User: How can a nanobody cover a greasy patch of strand and helix while also satisfying the charged residues around it? The target is a thiamine diphosphokinase from the Terrabacteria group.

Target: MIIKIVCNGEDSFSKLYSHDDNEFIIGVDGGCKVLIDNNVDIDLAMGDFDSFPLEEARKYTKHILVLRKDKDKSDLDMVLDQVHTLYDVTKIIIYNATGGRLDHYHGIINALCKEEKYPIEVVNATNYITTFYGEKEFVNDGYKYFSFFALEDNTIITIVDFKYQIQSHTLNRFDNLCLSNELENKGVVRTNKKIIMYKSK

Starting nanobody: QVQLVESGGGLVQAGGSLRLSCAASGSIRSFVYYGWYRQAPGKERELVAAILTGFGVTYYADSVKGRFTISRDNAKNTVYLQMNSLKPEDTAVYYCAAGRRSYEPQYWGQGTQVTVSS

Model: It needs to bury nonpolar surface without stranding charges. Initially, binder F55 in CDR2 lies among target F24, I26, L44, Q82 and L86, while R101 in CDR3 pairs with target E23 and D43. Numbering is sequential along each chain, rather than by an antibody scheme. All structures and outcomes here are predictions, untested by experiment. Each design is compared with the template, the best one so far.

User: What does Y33E in CDR1 do?

Model: The modelled interface is essentially unchanged, so the replacement is not kept. The tyrosine rests against target H63, whereas glutamate hydrogen-bonds to it, apparently an even trade.

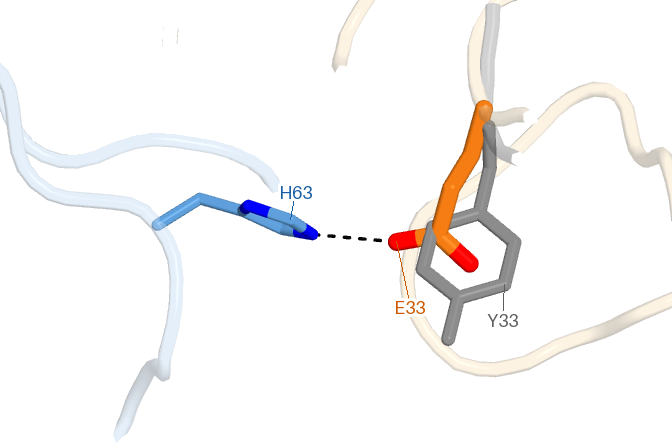
Y33E beside target H63, with the old side chain gray, the new one orange and target residues blue. Each close-up shows one of several predicted models, with close polar atoms joined by dashes; a bond that most other predictions lack is treated as absent in the text.

User: And Y33E together with V57S in CDR2 and Y103T in CDR3?

Model: This design outperforms the template in silico and replaces it. E33 now adds a salt bridge with target K62. S57 gives up valine's contact with target L44 but hydrogen-bonds to H63, and T103 settles against target D41 and D43, which tyrosine only grazes. Small polar groups seem to suit this rim, though no single replacement can take the credit.

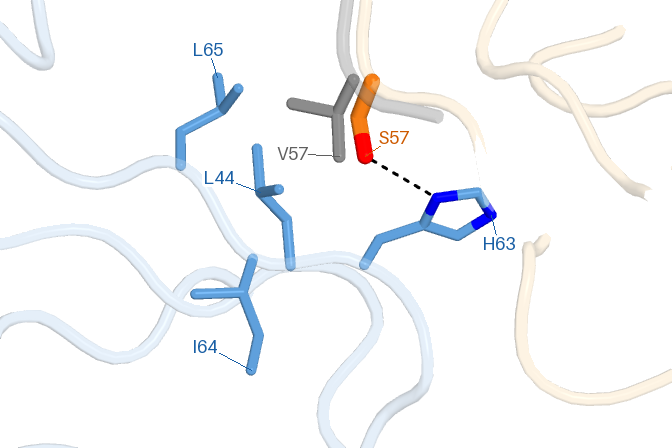
V57S with target L44, H63, I64 and L65.

User: What about V32M in CDR1 with E104R in CDR3?

Model: The modelled interface improves, and both are carried forward. Methionine keeps valine's contacts with target M1 and F24 and extends to L86, plausibly filling more of the greasy patch. Position 104 has no lasting target contact either way, but a contribution from its charge reversal cannot be excluded.

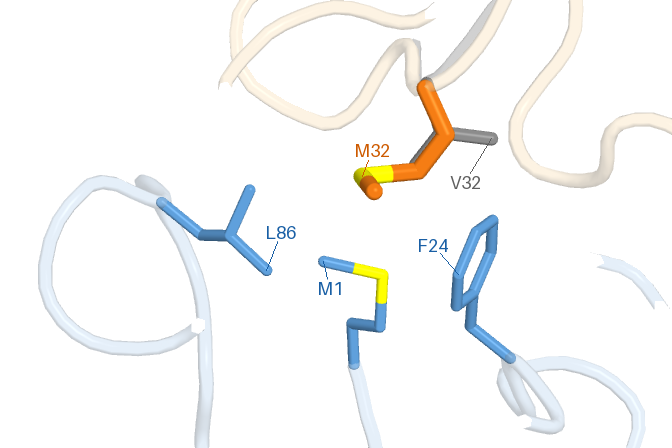
V32M with target M1, F24 and L86.

User: How does G54P in CDR2 fare?

Model: It underperforms badly in silico. Proline meets target L86, which glycine only brushes, but neighbouring binder F55 loses target I26. The rigid ring may bend the loop enough to unseat F55.

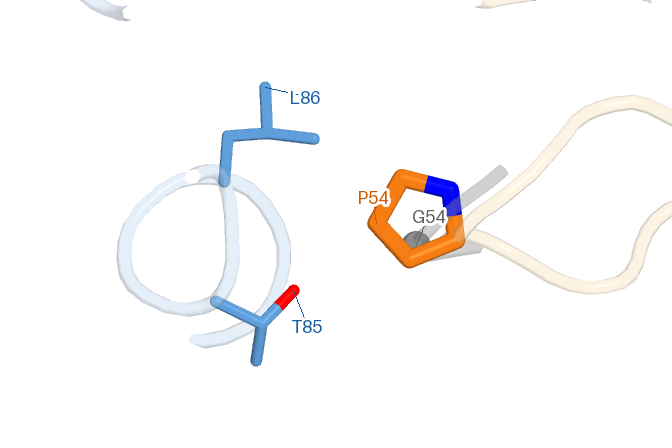
G54P near target T85 and L86.

User: What happens with E33D, F55L and S102G?

Model: The modelled interface deteriorates sharply, and the nanobody cannot be placed reliably. In the template, E33 holds target K62 and H63, F55 fills the hydrophobic pocket, and S102 in CDR3 hydrogen-bonds to target D43 and K62. Shrinking all three may remove too much support at once.

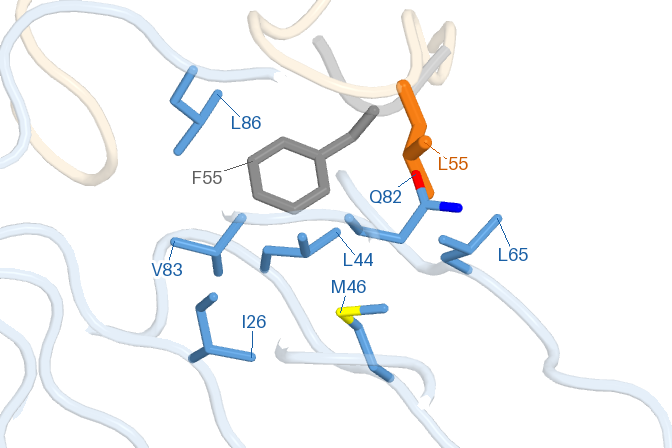
F55L, with the variant laid onto the earlier pose, among target I26, L44, M46, L65, Q82, V83 and L86.

User: And A50V with L52R, both in CDR2?

Model: This pair heavily underperforms in silico, with no trustworthy placement. In the template, A50 touches target K62, and L52 lies against target F24, L44 and H63. Arginine would bring charge into largely nonpolar surroundings, and valine might crowd K62.

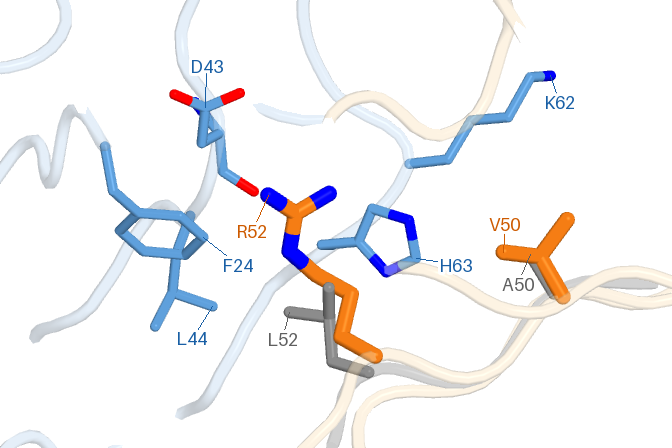
L52R and A50V with target F24, D43, L44, K62 and H63.

User: What comes of R29Y in CDR1, L52V and S102P?

Model: The result is a steep deterioration of the modelled interface. Valine retains target H63 but no longer reaches F24 or L44. Proline touches target F24, D43 and H63 but lacks serine's hydrogen bonds, and binder E33 loses its salt bridge. Position 29 stays peripheral, near target Y87, so the other two replacements are likelier causes.

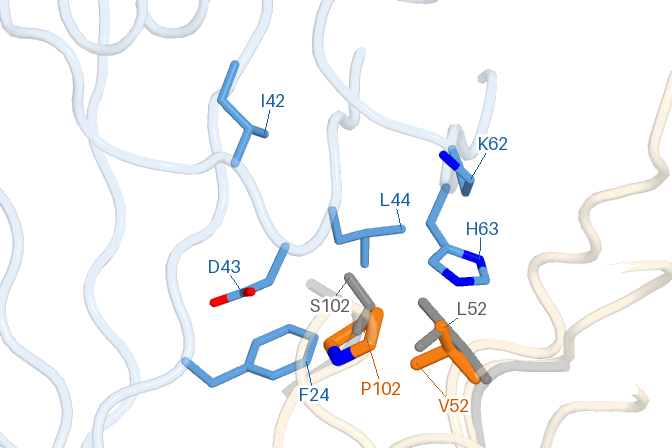
S102P and L52V with target F24, I42, D43, L44, K62 and H63.

User: How about I51V and L52T in CDR2?

Model: In silico, the design underperforms by a wide margin, and its position on the target is uncertain. I51 only skims target H63, while L52 reaches F24 and L44 as well. Threonine is probably too short and polar to substitute, although I51V could also disturb the loop.

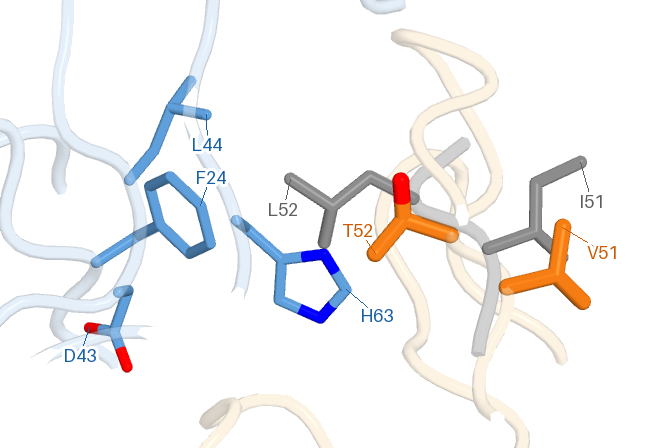
L52T and I51V with target F24, D43, L44 and H63.

User: What does F55L do when paired with R101Y?

Model: The modelled interface deteriorates severely. Leucine touches target L65, Q82 and L86 but loses phenylalanine's contacts with F24, I26, L44, M46 and V83. Tyrosine meets target M1 and forfeits arginine's salt bridges to E23 and D43, while binder S102 also lets go of D43. Either the emptier pocket or the lost charge pairing could be responsible.

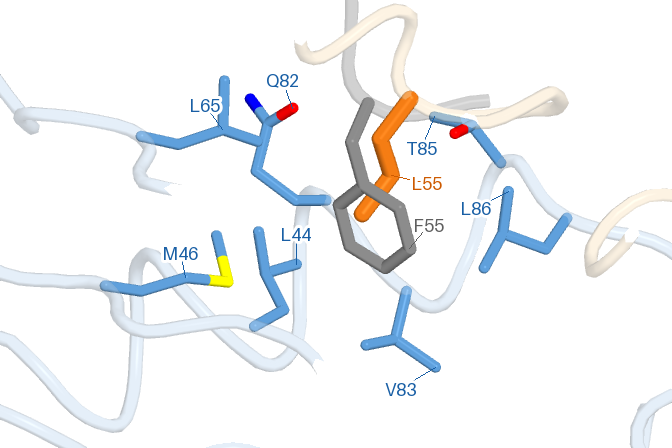
F55L with target L44, M46, L65, Q82, V83, T85 and L86.

User: And G54I with F55W?

Model: It underperforms the template in silico. Isoleucine gains contact with target T85, L86 and Y87, and tryptophan hydrogen-bonds to Q82. However, the larger ring misses target I26 and V83, and binder L52 loses F24. The added bulk may keep the loop from seating deeply.

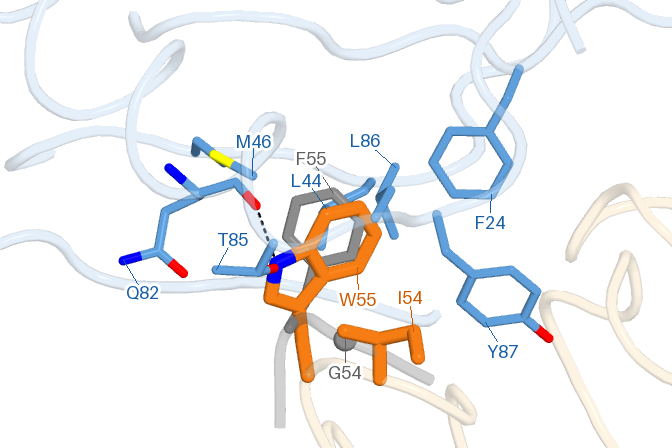
F55W and G54I with target F24, L44, M46, Q82, T85, L86 and Y87.

User: What is the effect of S57N?

Model: The modelled interface holds about level, and serine stays. Asparagine exchanges the hydrogen bond to target H63 for one to the backbone of I64, so this edge seems to accept either polar group. Binder F55 loses target I26 here too, which means that loss alone is unlikely to explain the G54P result.

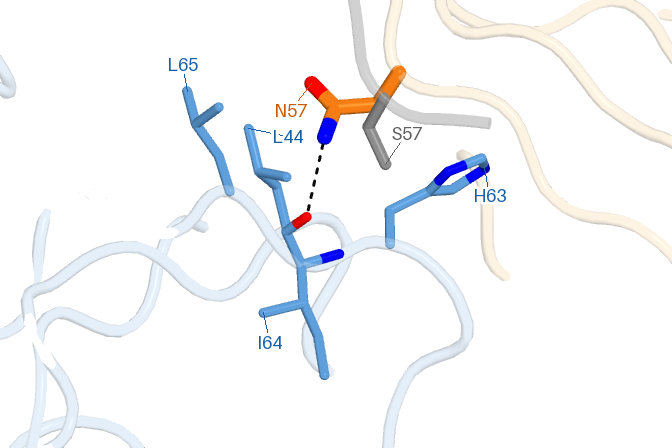
S57N with target L44, H63, I64 and L65.

User: What about S30N, Y59F and R100Y, one in each CDR?

Model: The design performs on a par with the template in silico and is not adopted. N30 gains contact with target Y87 and a backbone hydrogen bond to D88. F59 touches target K62 just as tyrosine does, suggesting that the hydroxyl is dispensable. Position 100 remains marginal, near target F24.

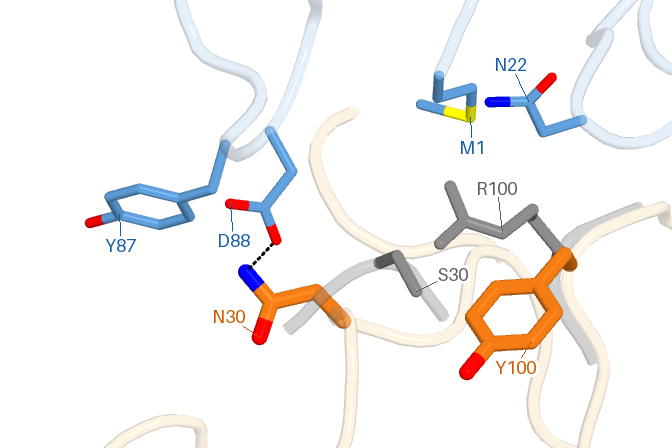
S30N and R100Y with target M1, N22, Y87 and D88.

User: How does the combination of T53N in CDR2, R101I and S102F fare?

Model: The modelled interface deteriorates greatly. I101 and F102 still touch target D43, but the salt bridges and hydrogen bonds of arginine and serine are gone. Covering carboxylates with nonpolar groups is probably costly. Position 53 stays clear of the target.

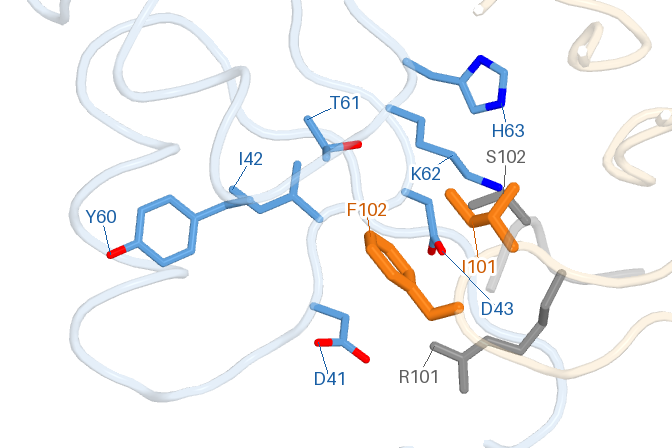
S102F and R101I, with the old binder laid onto the new pose, beside target D41, I42, D43, Y60, T61, K62 and H63.

User: And F31I in CDR1?

Model: It outperforms the template in silico and becomes the new one. Neither side chain makes a persistent target contact, so the contacts do not explain the gain. An effect on loop shape is one possibility.

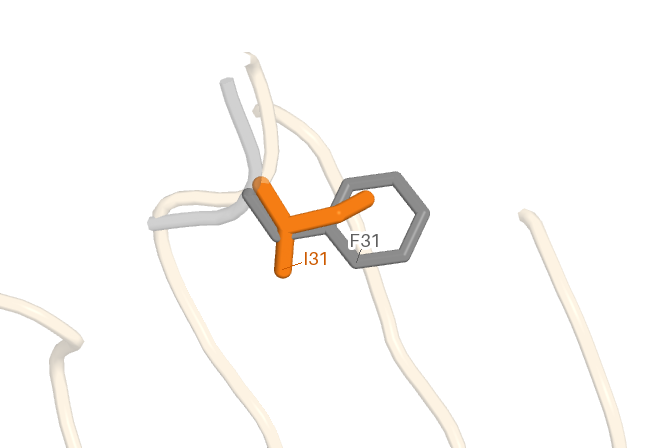
F31I, with no target residue close enough to be drawn.

User: What happens with R29D and E33D?

Model: This design underperforms drastically in silico. The shorter D33 keeps both the salt bridge to target K62 and the hydrogen bond to H63, and position 29 still only skirts target Y87 and D88. The contacts give no clear cause, though D29 might repel D88, or D33 might strain to reach its partners.

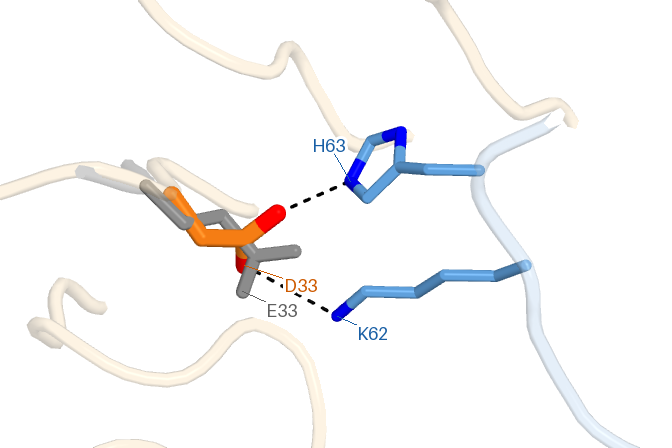
E33D with target K62 and H63.

User: What does M32F do?

Model: It brings a large deterioration in the modelled interface. Phenylalanine touches the same target residues as methionine, M1, F24 and L86, while binder R101 loses its hydrogen bond to the backbone of target D41. A broad, rigid ring may fit less well than a flexible chain.

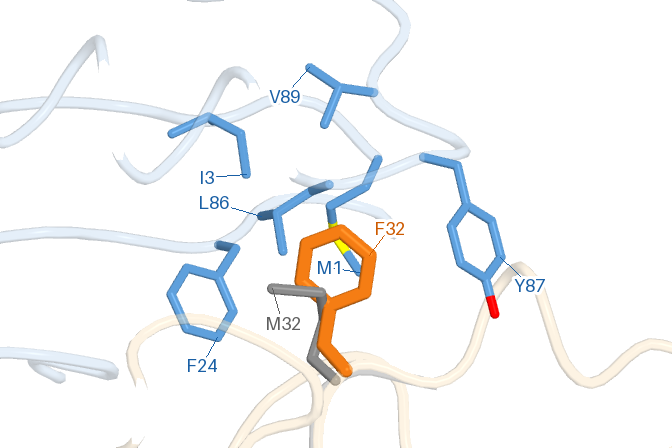
M32F with target M1, I3, F24, L86, Y87 and V89.

User: Which design is best overall?

Model: The one carrying F31I, V32M, Y33E, V57S, Y103T and E104R. It far outperforms the starting nanobody in silico, and its interface is predicted with confidence.

Final nanobody: QVQLVESGGGLVQAGGSLRLSCAASGSIRSIMEYGWYRQAPGKERELVAAILTGFGSTYYADSVKGRFTISRDNAKNTVYLQMNSLKPEDTAVYYCAAGRRSTRPQYWGQGTQVTVSS

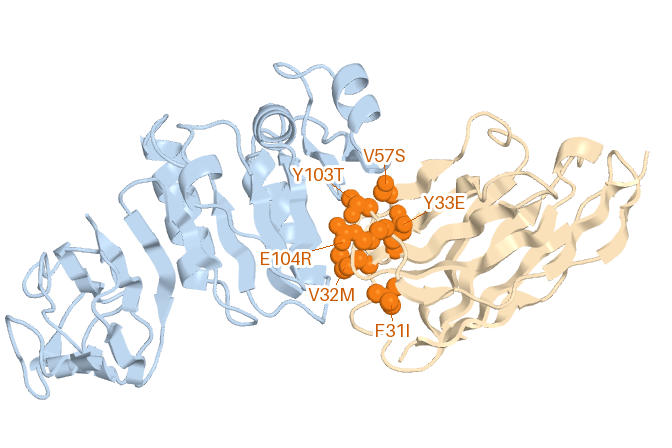
The whole final complex, with the target pale blue, the binder pale orange and side chains that differ from the start as orange spheres.

User: So what does this target want from a binder?

Model: The predictions favor a closely fitted hydrophobic centre with polar partners around it. Binder F55 fills the pocket formed by target F24, I26, L44, M46, Q82, V83 and L86, flanked by leucine at 52 and flexible methionine at 32, with glycine at 54.

Around that centre, they favor E33 and a small polar residue at 57 facing the target's K62 to I64 stretch, with binder L47, A50 and Y59 against K62. Binder R101, S102 and T103 supply positive charge and hydroxyls to the acidic edge of target E23, D41 and D43. Isoleucine is preferred to phenylalanine at 31, for unclear reasons.

The predictions argue against proline at 54 and phenylalanine at 32, each tried alone. Less certainly, because these come in combinations, they disfavor shortening or charging 52, resizing 55, aspartate at 33, and stripping the polar groups from 101 and 102.